The target is a bacterial MbtH-like domain-containing protein, from a family of small partners of nonribosomal peptide synthetases. Its binding site is a strand surface rich in aromatic residues, bordered by loops and helices.

Target sequence: MSTHPFEDPDAAYHVLVNEEGQHSLWPAFAEVPAGWTVVLRQAGREACVDYVNTHWTDMRPGSLGRRVA

The starting design is an 84-residue helical minibinder: SPAVNIRGKSAFRVMLLIAGYWLGLRSPEARREALEDVREAKKLFSKRELREGLETAFEFFRLGSGNSPDIVEAERELLAVINQ

The predicted pose of the binder on its target:
């Protein structure tokens, strides 16, 4: 059975960062594409999300328009 | 030549890698290659398979990057090629 990718508690992910400082989760089984650097390797989903929330806090949408779409 | 090797991969993995390539480099060249890679993927997967793969793949990018306009635009452009 294939379910939503984030429903498997045993799945491992990376956290990637691109040259613009943007963060993304990435499934550990997939090769990492050019332009991304692994900053957290083979961690659980919650650890990866916590990493992003801790390290990419200045990318929040600003109530004053700080981050632009 | 395609920037992403699509042989032997699921539609989800293919779309994840294609989008990752574009969003990692963000150059006009990376965009062009990503769109061409989707055209190649259409030779192996149905539109439904690619659309579902794309939607799943972009959950990874939105979890890390939020709803930035470039993430939204990239998903839109890839979907447009799928639907051609």
């Amino acid at each position: 059975m294939s379910t939503h990718p984030f429903e498997d508690p045993d799945a491992a992910y990376h956290v990637l960062v691109n040259e613009e400082g943007q963060h993304s989760l990435w499934p550990a089984f997939a090769e990492v594409p050019a332009g991304w650097t692994v900053v957290l390797r083979q961690a659980g989903r919650e650890a990866c999300v916590d990493y992003v929330n801790t390290h990419w806090t200045d990318m929040r949408p600003g109530s004053l328009g700080r981050r632009v779409a | 030549s395609p920037a992403v090797n699509i042989r032997g991969k699921s539609a989800f993995r293919v779309m994840l890698l294609i989008a990752g390539y574009w969003l990692g480099l963000r150059s006009p060249e990376a965009r062009r290659e990503a769109l061409e890679d989707v055209r190649e993927a259409k030779k192996l997967f149905s539109k439904r398979e690619l659309r579902e793969g794309l939607e799943t793949a972009f959950e990874f990018f939105r979890l890390g990057s939020g709803n930035s306009p470039d993430i939204v635009e990239a998903e839109r452009e890839l979907l447009a090629v799928i639907n051609q």

Binder helix 1 runs along target W26, P27 and the loop from F29 to W36. Binder helix 3 sets F60 among target P5, F6, Y13, L25, W26 and P27, and F61 against target S24, W26 and W36. All structures and binding effects described here are computed, and none is measured. Mutations always refer to the binder, and each design is built on and compared with the current lead, initially the starting design.

Introducing L17→K + P69→I decreases predicted affinity. Binder L17 packs against target W26 and E31, whereas lysine finds no stable partner. Binder position 69, in helix 4, trades target A69 for S63. Lost nonpolar packing at position 17 may contribute, although neither mutation is tested alone.

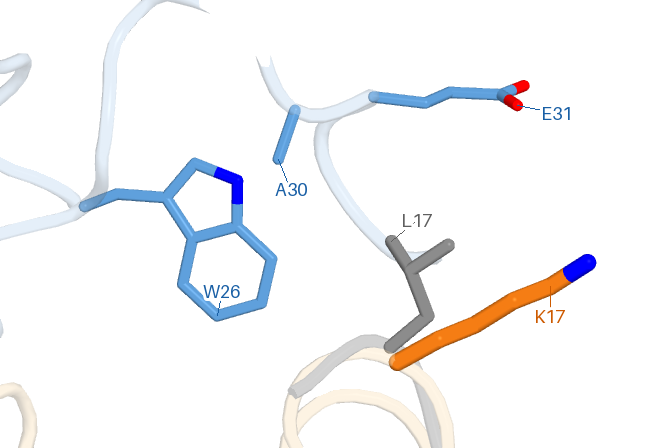
L17→K near target W26, A30 and E31, with the old side chain gray, the new one orange and target residues blue. In every panel, a dashed line is a polar contact in that particular model; the text goes by what most predictions agree on, which may be fewer bonds.

In our computational screen, L25→M + S68→T is predicted to strengthen binding. In helix 1, methionine keeps the leucine's contact with target A34. Binder loop residue S68 only grazes target Q22, while the threonine, with its extra methyl group, packs against target P61. Binder Y21 also gains target A34 and binder D70 hydrogen-bonds to target Q22, although binder F12 loses target F29. The benefit may come from these small adjustments together. This design becomes the current lead.

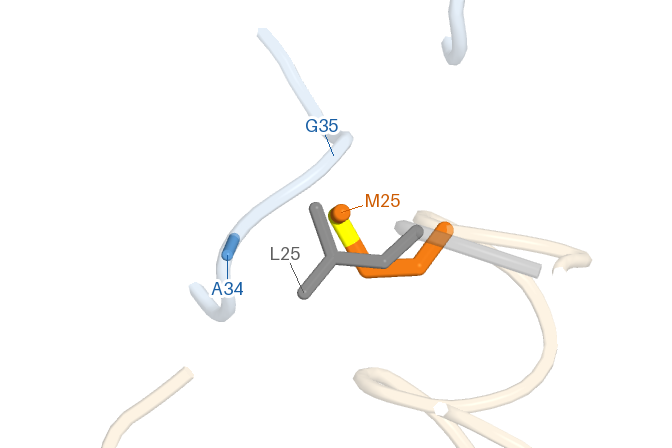
L25→M beside target A34 and G35.

Per the model, L63→F + S65→Y probably lowers affinity. At binder position 63, phenylalanine keeps target L25 but exchanges F6 for V49 and V52. Binder S65 makes two hydrogen bonds to the backbone of target H23; tyrosine loses both and merely brushes target W56 and M59. The new aromatic contacts apparently do not compensate.

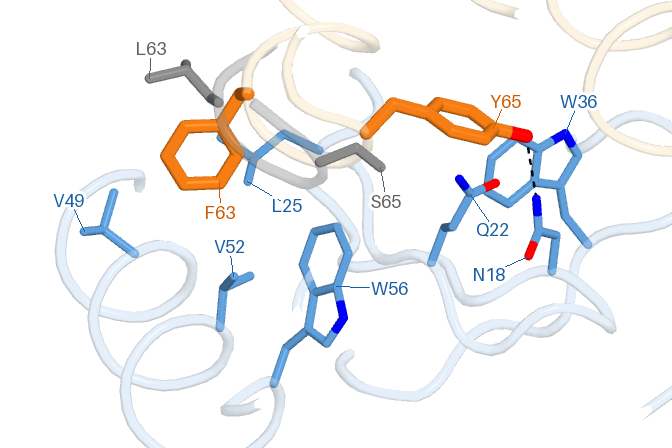
S65→Y + L63→F with target Q22, L25, V49, V52 and W56.

Introducing F60→W + G64→Y sharply decreases predicted affinity, and no reliable complex is modelled. Besides filling its hydrophobic pocket, binder F60 hydrogen-bonds to target S24 and L25 through the backbone. Binder G64 lies close to target H23, S24, L25, V52 and W56. Enlarging both residues plausibly crowds helix 3 off the surface.

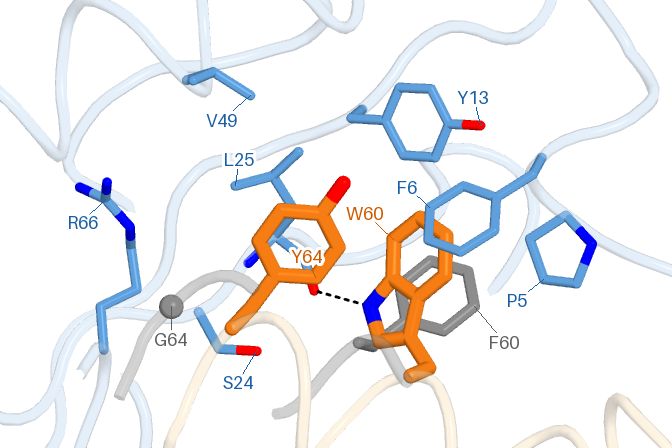
F60→W + G64→Y with target P5, F6, Y13, S24 and L25.

Our screen predicts much weaker binding for L23→F + F60→D, again without a dependable pose. In the current lead, binder L23 makes a backbone hydrogen bond to target N18. Aspartate at position 60 would put a small, charged group in a nonpolar pocket, a likely penalty, though the phenylalanine at 23 may also contribute.

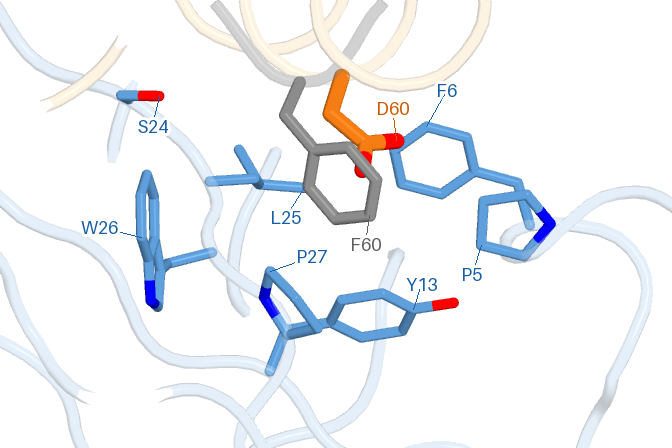
F60→D laid onto the earlier design's pose, with target F6, Y13, L25, W26 and P27.

Per the model, L17→E + R31→K probably leaves affinity about the same. Glutamate replaces the leucine's packing on target W26 and E31 with a hydrogen bond to the E31 backbone, and binder R13 loses its salt bridge to that residue. Binder position 31, in helix 2, has no lasting target contact either way. Neither the leucine nor the salt bridge appears essential. The current lead is retained.

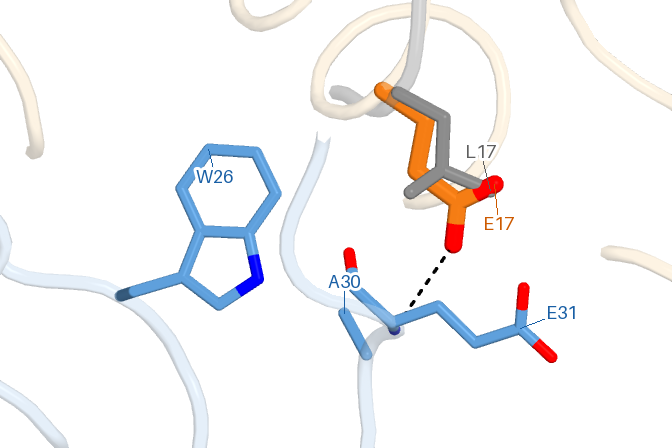
L17→E near target W26, A30 and E31.

Introducing L16→V + F61→Y greatly reduces predicted affinity and leaves the binding mode uncertain. Binder L16 rests on target W26 and P27, which the shorter valine may struggle to reach. Tyrosine adds a hydroxyl to the ring lying against target S24, W26 and W36, where there may be neither room nor a hydrogen-bond partner for it.

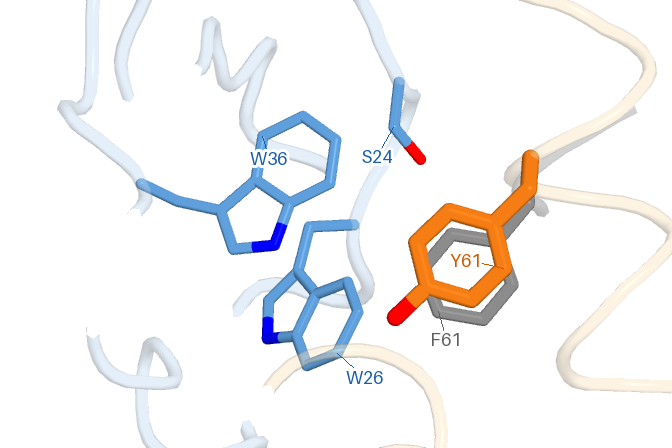
F61→Y with target S24, W26 and W36.

In the screen, L17→K + S65→L is predicted to weaken binding substantially. This time the lysine forms a salt bridge with target E31, while binder R13 loses its own. Leucine at 65 packs on target Q22 and W56 and keeps the backbone-to-backbone bond with H23, but cannot supply the serine's side-chain bond. Binder F60 also loses its backbone bond to target L25, suggesting that helix 3 sits less well.

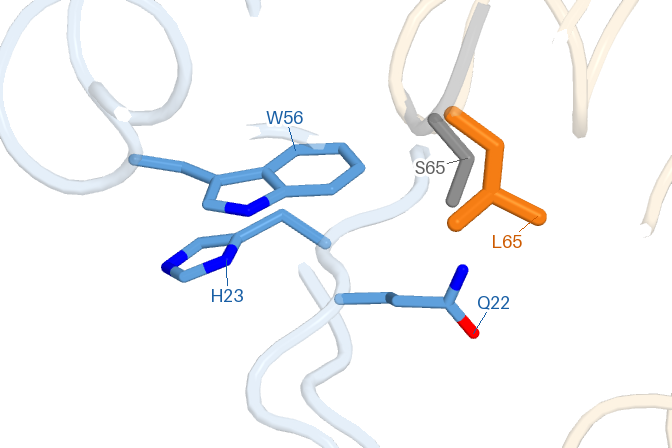
S65→L with target Q22, H23 and W56.

According to the model, R13→Y + G20→W probably lowers affinity. In helix 1, tyrosine packs on target F29 and A30 but gives up the salt bridge to E31. Tryptophan preserves the glycine's backbone bond to target W36, hydrogen-bonds to S24 and packs against S24, W26, P33 and W36. However, binder F61 loses target W26 while gaining Q22, and binder L17 loses target E31. The added ring may be competing with binder F61 for the same surface.

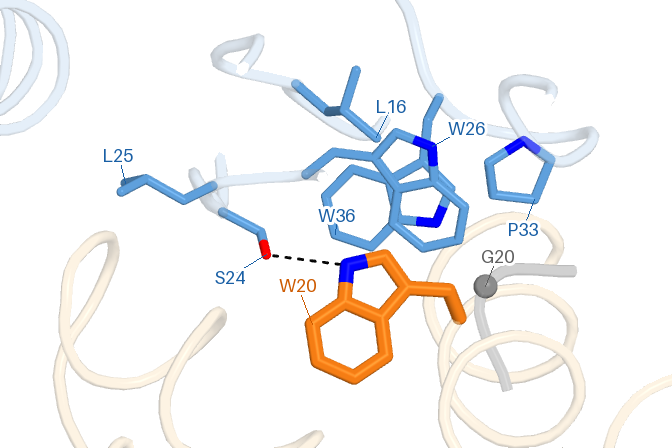
G20→W with target S24, W26, P33 and W36.

Introducing F61→Y + D70→H causes a large drop in predicted affinity, with no trustworthy pose. Histidine replaces the helix 4 aspartate that hydrogen-bonds to target Q22. The same result now accompanies F61→Y with two different partner mutations, which strengthens the inference that a hydroxyl is poorly tolerated between the target tryptophans.

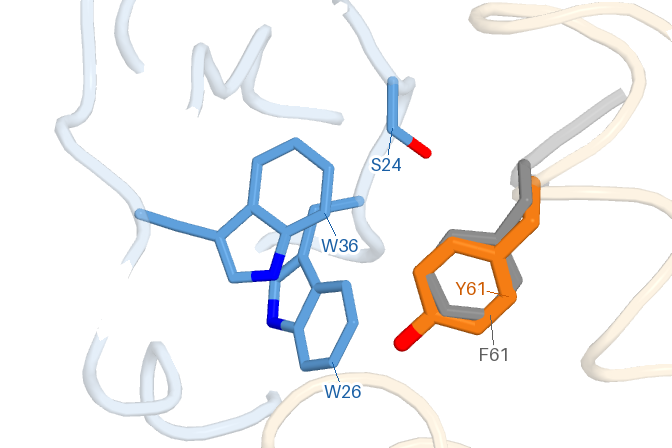
F61→Y beside target S24, W26 and W36.

In our screen, R13→E + E59→L is predicted to strengthen binding. Glutamate at 13 forfeits the salt bridge to target E31 but packs on F29 and A30. In helix 3, binder E59 hydrogen-bonds to target H4 and packs on F6, whereas leucine only skims F6. Binder F12 gains contact with target P27. With two polar interactions lost, the contacts do not readily explain the gain. This design becomes the current lead.

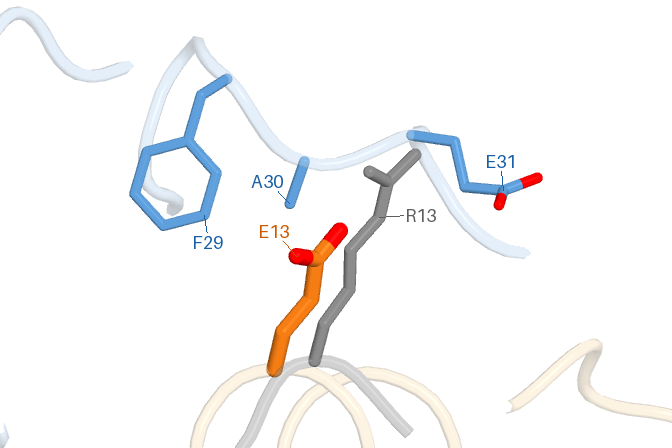
R13→E with target F29, A30 and E31.

Per the model, L17→M + G24→L probably lowers affinity considerably, and no credible complex emerges. Binder L17 now packs only on target E31, and methionine is a conservative substitute. Binder G24, at the end of helix 1, lies near target N18, A34, G35 and W36. A leucine there is the likelier problem, since it could obstruct this close approach.

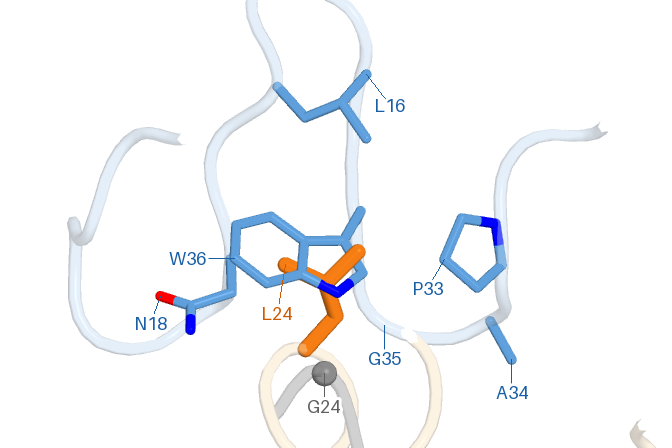
G24→L laid onto the earlier design's pose, with target N18, A34, G35 and W36.

Introducing L16→A + L59→K markedly decreases predicted affinity. Alanine still touches target W26 but no longer P27, and lysine loses the leucine's light contact with target F6. Although binder L17 gains target P33, binder T56 and F60 both lose target P5, and F60 loses its backbone bond to target L25. The loosening thus seems to extend to the main pocket.

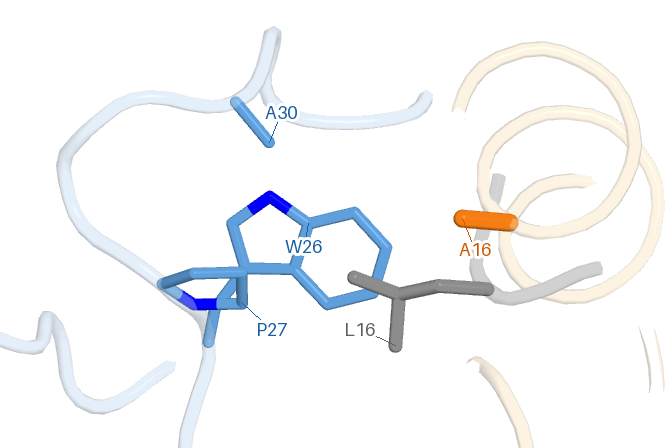
L16→A with target W26, P27 and A30.

The screen predicts far weaker binding for K9→E + F61→M. Binder loop position 9 has no persistent target contact before or after. Methionine at 61 retains target W26 but loses S24 and W36, suggesting that a flexible chain cannot replace the broad phenyl ring. The charge reversal at 9 could also matter.

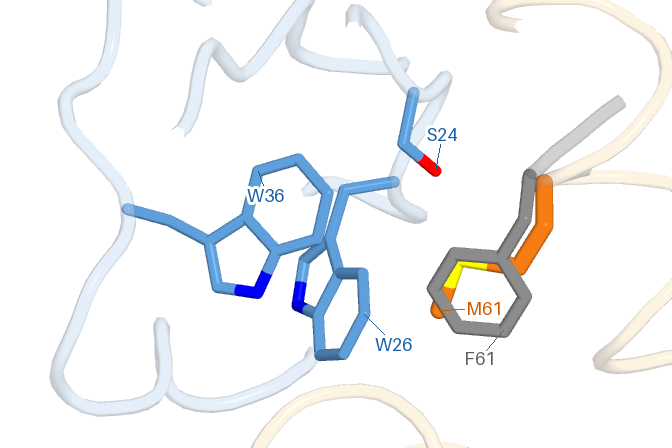
F61→M with target S24, W26 and W36.

Per the model, G20→V + F61→Q probably reduces affinity severely, and the binder has no well-defined placement. Valine adds a branched side chain where the binder backbone bonds to target W36, and glutamine puts a polar amide against target W26 and W36. Both changes could disturb the same aromatic patch.

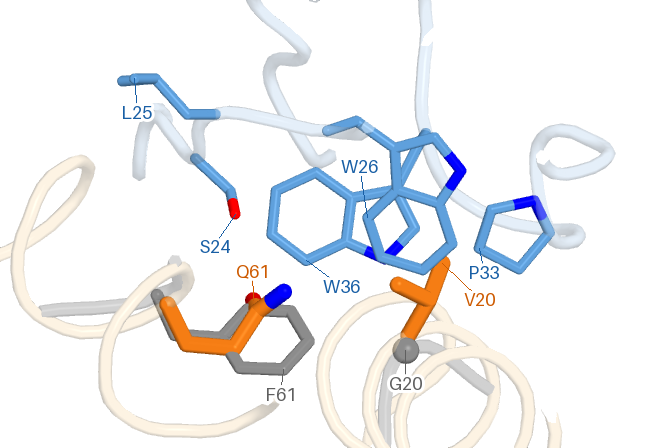
G20→V + F61→Q laid onto the earlier design's pose, with target S24, W26, P33 and W36.

Introducing F60→M + L63→M decreases predicted affinity. Methionine at 60 reaches all the phenylalanine's packing partners and keeps the bond to target S24, but the backbone bond to L25 disappears. Methionine at 63 holds target F6 and loses L25. New contacts from binder L17 to target W26 and binder T56 to target H4 apparently do not offset a looser fit around target L25.

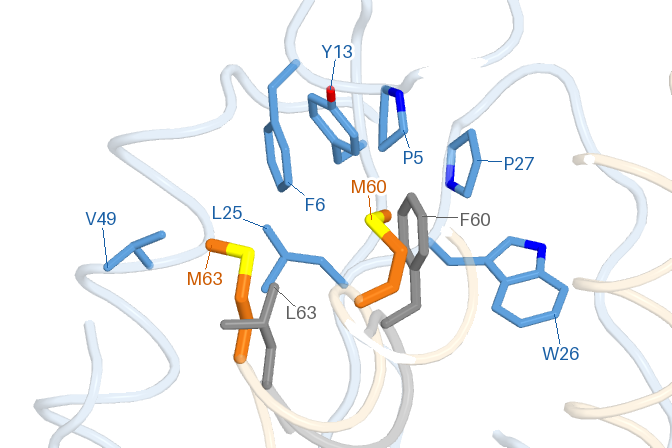
F60→M + L63→M with target P5, F6, Y13, L25, W26 and P27.

The best design overall carries R13→E + L25→M + E59→L + S68→T. It is predicted to bind far better than the starting design, with a confidently modelled interface in which binder T68 and D70 both hydrogen-bond to target Q22.

Final sequence: SPAVNIRGKSAFEVMLLIAGYWLGMRSPEARREALEDVREAKKLFSKRELREGLETAFLFFRLGSGNTPDIVEAERELLAVINQ

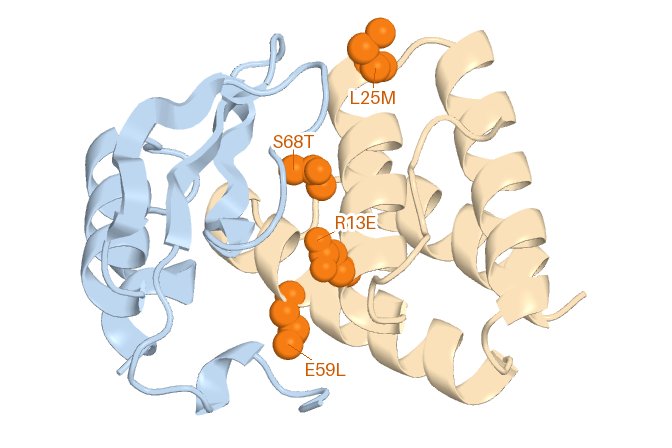
The final complex, with the target pale blue, the binder pale orange and side chains that differ from the start shown as orange spheres.

Although mutations are only tested in pairs, the predictions favor a consistent arrangement. Binder F60 and F61 carry the interface, the first in the pocket formed by target P5, F6, Y13, L25, W26 and P27, and the second against target S24, W26 and W36. Phenylalanine is preferred at both over the larger, polar or flexible alternatives tried. Leucines at binder positions 16 and 63 support this core, and serine at 65 suits the backbone of target H23. Glycine is favored at binder positions 20, 24 and 64, where the chains approach closely. The periphery is more adaptable, accepting binder E13, M25, L59 and T68, and a salt bridge to target E31 appears unnecessary. The predictions argue against shortening binder L16, adding bulk at the glycines or S65, and seeking extra contacts at the expense of the two phenylalanines or the backbone hydrogen bonds to target H23 and L25.